# Side-chain substitutions in a minibinder against an Amycolatopsis barrel protein

The starting design was a 76-residue, three-helix minibinder that laid its first two helices against a largely helical surface of its target, the stress responsive alpha/beta barrel protein from Amycolatopsis. All structures and binding effects described here were computed, not measured.

Target sequence: MFHHVVTFTFRPGVTRAGAFVLAEELRELAETLPGLRSYACGPDLGRREGNADFAVAAIFDTENALLNYLNHPEHKDIIARHVPAMVAERHGVQFADGGRAIESTEERT

Starting binder sequence: SEAALERARQDARDDYAFVRQAKEADGGSDEAARRMGRLMVRYLERERRKAREAGDRDEARLLEVHIELLKALLRQ

This is the structural model for those sequences.
Amino acid sequence: MFHHVVTFTFRPGVTRAGAFVLAEELRELAETLPGLRSYACGPDLGRREGNADFAVAAIFDTENALLNYLNHPEHKDIIARHVPAMVAERHGVQFADGGRAIESTEERT
Amino acid sequence: SEAALERARQDARDDYAFVRQAKEADGGSDEAARRMGRLMVRYLERERRKAREAGDRDEARLLEVHIELLKALLRQ
């Protein structure tokens, strides 16, 4: 399985309603993606100092499905509309679950 | 308080500015901007409902001011 994890630290002045819009646009795109096992995104709970402000966590069946998401025209459009104005720092990682087969992880609901 | 009401109005202006900045980045798509505006209002109305259910009358009033100004800005 192929994991995609991203965090955002927001610029000053980003509103909770703005963060909600970003999350909803990303979730709506995710509903259209083939090969997606799970997709979760949203703002940090605000309980720990030093945390990022927002995260995306997704799991894909194949590397091609992950790359199709990353290169998807609508994904690029969402990023272009929001990230320059909202996000001060972005940190991302994509990794394969390359270990021996273990019991299934949670699937997207 | 007057300062809290002014903050609620500023929050509405900040929300509207977010829609405008995203619209400009998207090449001026009116459909995307209207959708963003609807999502923001839906979120704020949900928060107002939560405040009312919790008996937080002050928060509910601040959200009302915020929602009404944002709606007015979005209609222009």

On binder helix 1, D15 hydrogen-bonded to target T15, and F18 lay among target G18, V21, H82 and M86. Binder A25 and the loop residue D26 both met target R81. On helix 2, M36 and M40 covered target V21, L39 rested against target E24, and R35 paired with target E28. Binder Y43 lay over target A17 and F20 and hydrogen-bonded to target R16.

Each variant was built on the best design so far, called the incumbent, and compared with it. Substitutions always refer to the binder.

## Helix 3, the helix 1 face and the adjoining loop

Our calculations indicated that E59R was roughly neutral toward complex formation. Neither glutamate nor arginine kept in contact with the target from this helix 3 position, so the charge reversal had no evident partner. The binder settled somewhat differently, and its D11 gained a salt bridge and a backbone hydrogen bond with target R16, but the starting design remained the incumbent.

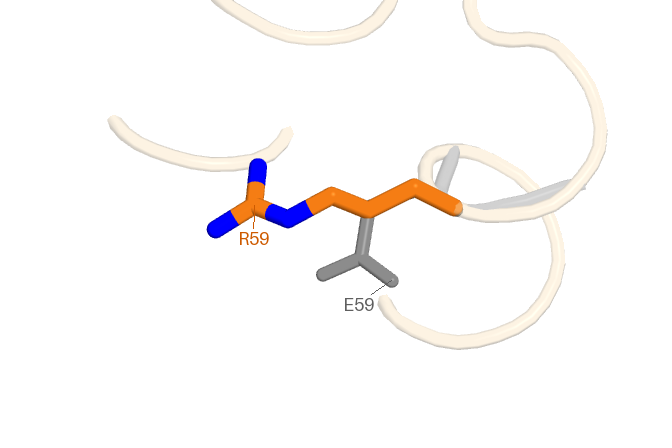
The E59R site is shown with the old binder laid onto the new pose, the old side chain gray and the new one orange; target residues, blue in the close-ups, are too distant to appear here. Throughout, dashed lines are the polar contacts of just the one model drawn; the text follows the consensus of the predictions, so the two can differ.

For this binder, F18Y in helix 1 was predicted to be about binding-neutral. Phenylalanine had touched target G18, V21, H82 and M86, whereas tyrosine, with its added hydroxyl, lay against target A17 and G18 in an altered pose. Binder D11 again engaged target R16, which may have offset the lost nonpolar contact. The substitution was not kept.

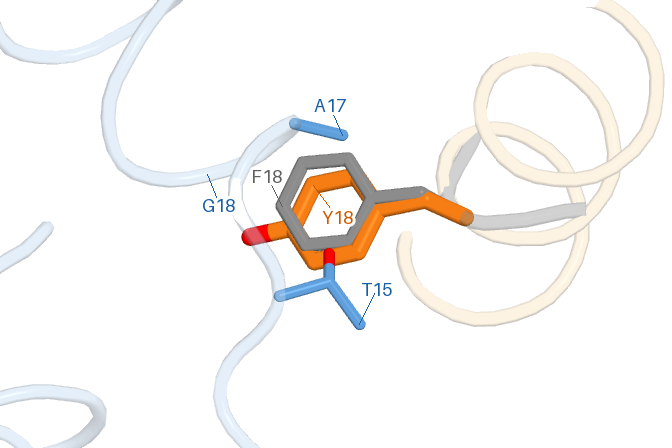
F18Y is shown beside target T15, A17 and G18, with the old binder superimposed on the new pose.

The computed outcome of combining D26N in the loop with L62A in helix 3 was a large improvement in engagement of the target. Aspartate 26 had formed a salt bridge with target R81, but it also sat near the negatively charged target D77. Asparagine, similar in size but uncharged, instead hydrogen-bonded to the backbone of target R81. The binder moved, bringing its F18 against target V14 and A85 and giving its Q21 a hydrogen bond to the backbone of target P12.

Position 62 had no lasting contact with the target before or after, so relief of charge repulsion at position 26 was the likelier explanation, although neither substitution was tested alone. This variant became the incumbent, and both were carried forward.

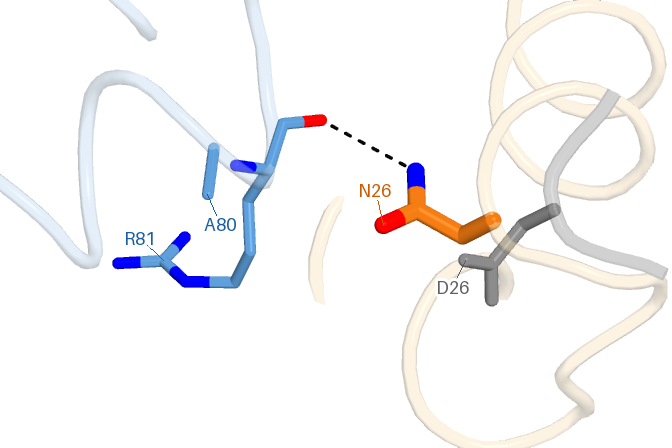
D26N is shown with target A80 and R81, the old binder overlaid on the new pose.

## The middle of helix 2 and the polar contacts of helix 1

Predicted binding decreased with L39V. In the incumbent, this helix 2 leucine lay against target V21 and E25, while the shorter valine touched target V21 and E24. Binder N26 gained contact with target R81, but binder F18, A25 and Y43 lost their respective contacts with target A85, P84 and E24. Valine's shorter reach and weaker preference for helices may have disturbed the fit, and leucine was retained.

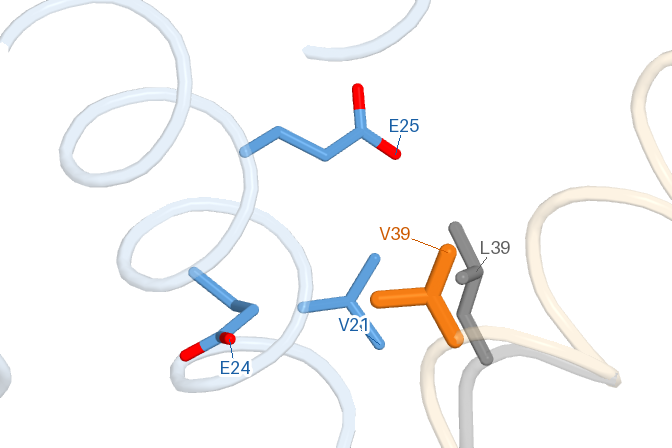
L39V is shown against target V21, E24 and E25.

The calculations indicated that Y43D strongly disfavored complex formation. The tyrosine, one turn further along helix 2, had spread across target A17, F20 and E24. Aspartate kept only the packing against target F20 and put a negative charge near target E24. Lost nonpolar surface and added repulsion probably acted together, and the incumbent stood.

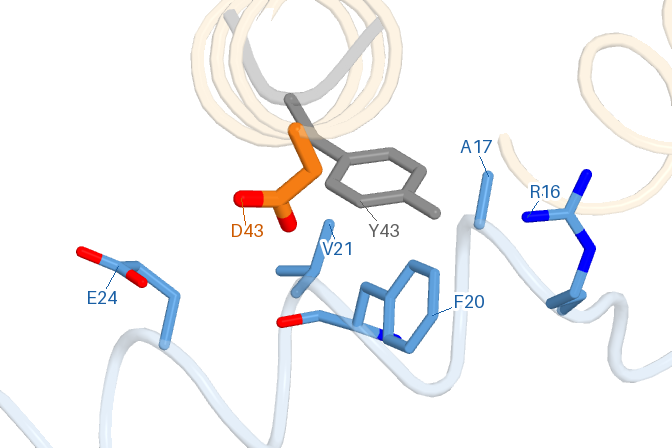
Y43D is shown among target R16, A17, F20, V21 and E24.

Together, Q21F in helix 1 and L39R in helix 2 were predicted to hinder binding. Glutamine 21 had hydrogen-bonded to the backbone of target P12 and A85; phenylalanine, which lacks a polar group, simply rested on the latter. Arginine 39 preserved contact with target V21 and E25 and added salt bridges to target E24, E25 and E28, while binder M36 lost touch with target V21. The new ion pairs apparently did not make up for what was lost, though the effects of the two substitutions could not be separated. Neither was kept.

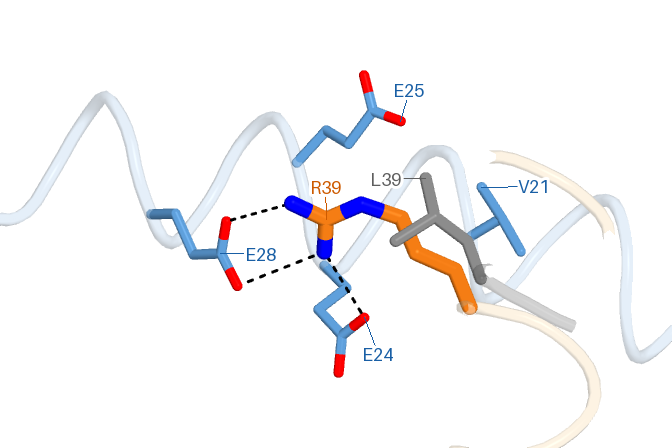
L39R is shown with target V21, E24, E25 and E28.

The modelled outcome of D15Y with Q21I, both in helix 1, was a large loss of engagement. Aspartate 15 had hydrogen-bonded to target T15, and glutamine 21 to the target backbone. The variant could not be placed reliably on the target, so its contacts offered no explanation. On chemical grounds, isoleucine could not replace the glutamine's hydrogen bonds, and tyrosine may have been too bulky for the aspartate's site. The pair was set aside.

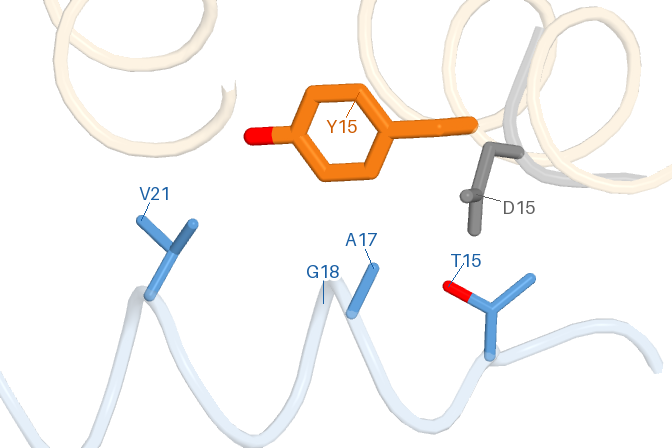
D15Y is shown near target T15, A17, G18 and V21.

Predicted binding fell sharply with D14Y and Q21M. Aspartate 14 in helix 1 had only grazed target T15, whereas tyrosine lay along target G13, V14 and T15. Methionine 21 touched target A85 but gave up the glutamine's backbone hydrogen bonds. The binder also repositioned, its F18 leaving target V14 and its A25 moving from target P84 and A85 to R81.

The incumbent was unchanged. These nonpolar replacements of Q21 all accompanied losses, which suggested that its hydrogen bonds mattered, but each came with a second substitution.

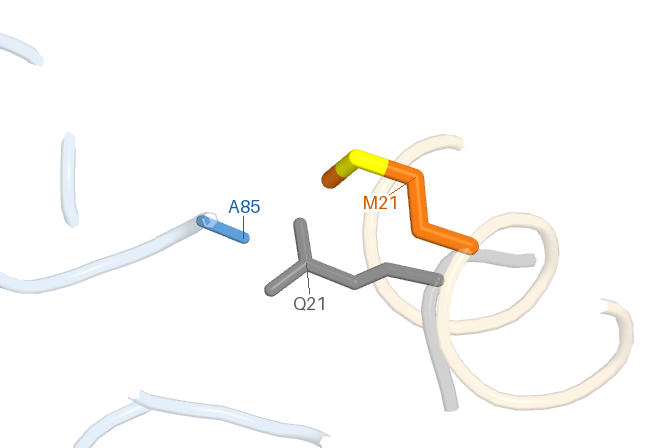
Q21M is shown next to target A85, with the old binder laid onto the new pose.

## The charged edge of helix 2

Our calculations indicated that R35W with R46Y strongly disfavored complex formation. In the incumbent, binder R35 formed a salt bridge with target E25, despite lying against the similarly charged target R81, and binder R46 paired with target E24. No dependable arrangement emerged for the variant, leaving the new contacts unknown. Removing positive charges opposite an acidic stretch of the target was a plausible cause, and both arginines stayed.

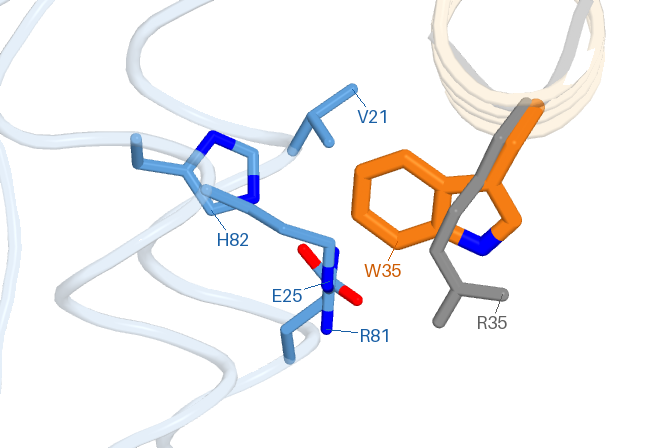
R35W is shown with target V21, E25, R81 and H82, the variant superimposed on the earlier design's pose.

For this binder, R42Y was expected to hinder binding severely. Arginine had formed a salt bridge with target E28, whereas tyrosine leaned on target F20. Binder R35 picked up the pairing with target E28, but binder Y43 and R46 both lost their hold on target E24. The aromatic contact seemed a poor exchange for the original network of charges, and the variant was dropped.

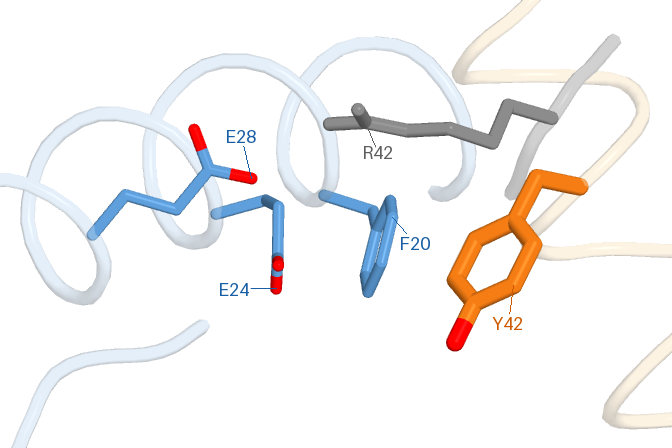
R42Y is shown alongside target F20, E24 and E28.

The predicted outcome of R46L for engagement of the target was a loss. The arginine's salt bridge to target E24 disappeared, and leucine found no consistent partner. Binder Y43 gained a hydrogen bond to target R16 but parted from target E24. A shorter, uncharged side chain appeared unable to do the work of this position, so the incumbent remained.

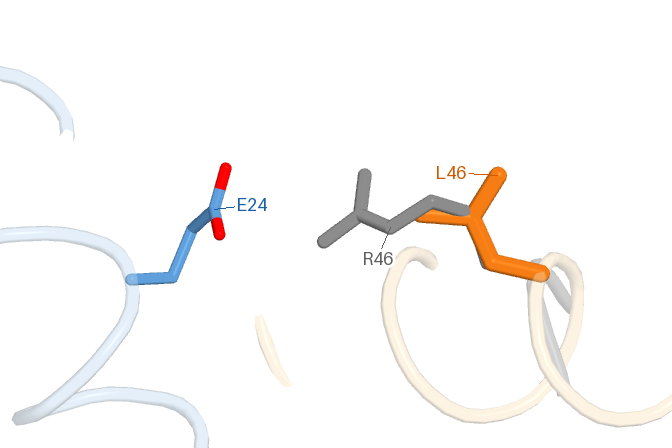
R46L is shown opposite target E24.

## Positions across both contact helices

Computed binding decreased greatly with A3E and F18Y. Position 3, near the start of helix 1, made no persistent target contact in either form. Phenylalanine 18 had nestled among target V14, G18, A85 and M86. Tyrosine kept target G18 and M86 but left V14 and A85, hydrogen-bonding to target H82 instead, and binder Q21 lost its bond to the backbone of target A85.

F18Y had been about neutral in the starting design. The incumbent's different pose may have accommodated the hydroxyl less well, although a contribution from A3E could not be excluded. Neither substitution was carried forward.

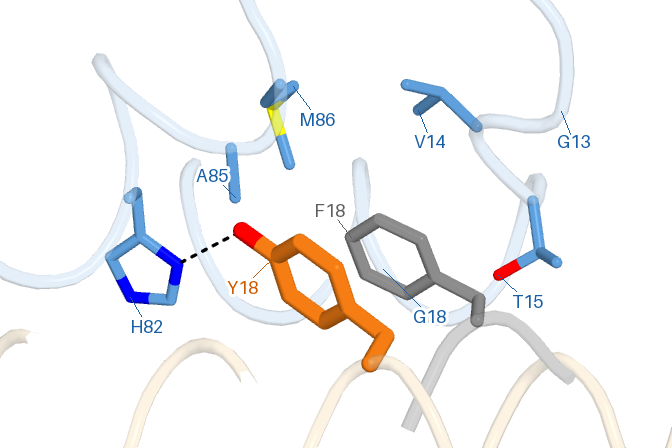
F18Y is shown amid target G13, V14, T15, G18, H82, A85 and M86.

The calculations indicated that R46K was essentially neutral toward complex formation. Lysine preserved the salt bridge from helix 2 to target E24. Set beside R46L, this suggested that the position called for a positive charge on a long side chain, which either lysine or arginine could supply. The incumbent kept its arginine.

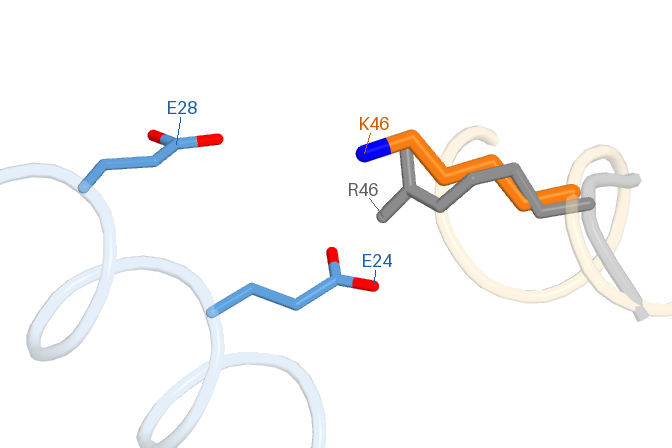
R46K is shown with target E24 and E28.

F18M in helix 1 and Y43R in helix 2 were together predicted to hinder binding greatly. The phenylalanine had occupied the patch around target V14 and M86, and the tyrosine had covered target A17, F20 and E24. The variant's placement was too uncertain for new contacts to be assigned. Exchanging both rings for flexible side chains may have removed surfaces that seated the binder, but the share of each was unknown. The pair was not adopted.

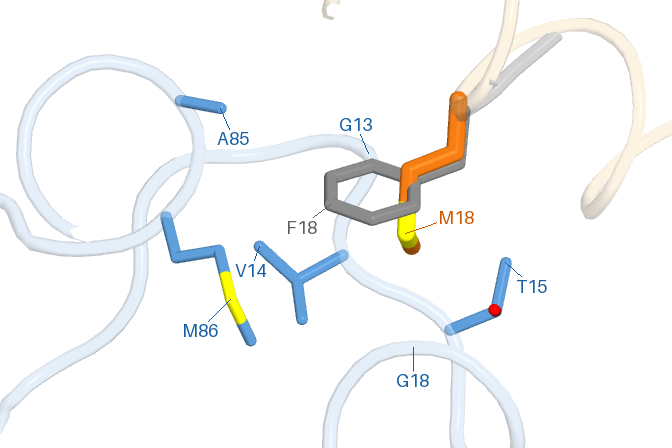
F18M is shown with target G13, V14, T15, G18, A85 and M86, the variant overlaid on the earlier design's pose.

The modelled outcome of D14A was a loss of engagement. Aspartate and alanine alike only brushed target T15 from helix 1, and the one change elsewhere was that binder Y43 lost contact with target E24. The contacts did not readily explain the result. Aspartate was retained.

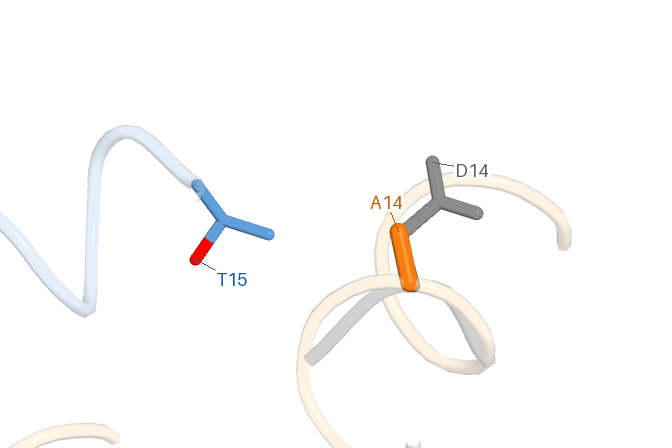
D14A is shown beside target T15.

Predicted binding increased with A22F. Alanine at this helix 1 position had scarcely reached target A85, whereas phenylalanine lay against target R81, H82 and A85. Binder N26 also gained packing against target R81, although binder F18 lost contact with target A85. The ring probably filled space that the methyl group had left open, while sparing the hydrogen bonds of binder Q21 and N26. This variant became the incumbent.

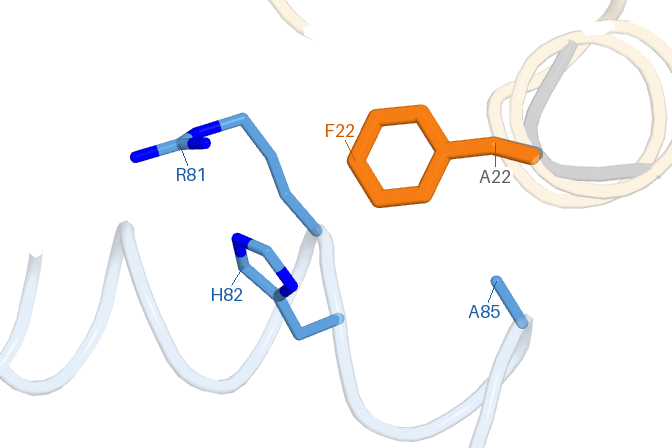
A22F is shown against target R81, H82 and A85.

## The interface as a whole

The best design of the series carried A22F, D26N and L62A. It ranked far above the starting design in predicted binding, and its interface was modelled with confidence.

Final binder sequence: SEAALERARQDARDDYAFVRQFKEANGGSDEAARRMGRLMVRYLERERRKAREAGDRDEARALEVHIELLKALLRQ

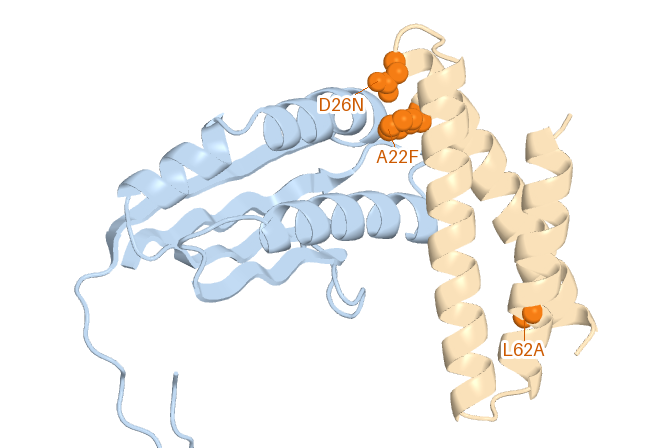
The whole final complex is shown with the target pale blue, the binder pale orange and the side chains that differ from the start as orange spheres.

Against this target, the predictions favored aromatic side chains at three binder positions: F18 against target V14, G18 and M86; F22 against target R81, H82 and A85; and Y43 over target A17 and F20. Nearby, binder M36, L39 and M40 covered target V21, with leucine preferred to valine at position 39; the methionines were never varied.

Around this nonpolar center, the favored designs used neutral amides, Q21 and N26, to hydrogen-bond to the target backbone, and D15 to bond to target T15. Long, positive side chains at binder positions 35, 42 and 46 met target E25, E28 and E24, respectively, with lysine serving about as well as arginine at 46. The evidence for positions 15, 21, 26 and 35 came only from paired substitutions.

The predictions argued against placing aspartate at position 43 near the target's acidic stretch, removing the charges that faced that stretch, or replacing binder D14. They also disfavored every combination that gave up the backbone hydrogen bonds of binder Q21, even when it brought new contacts.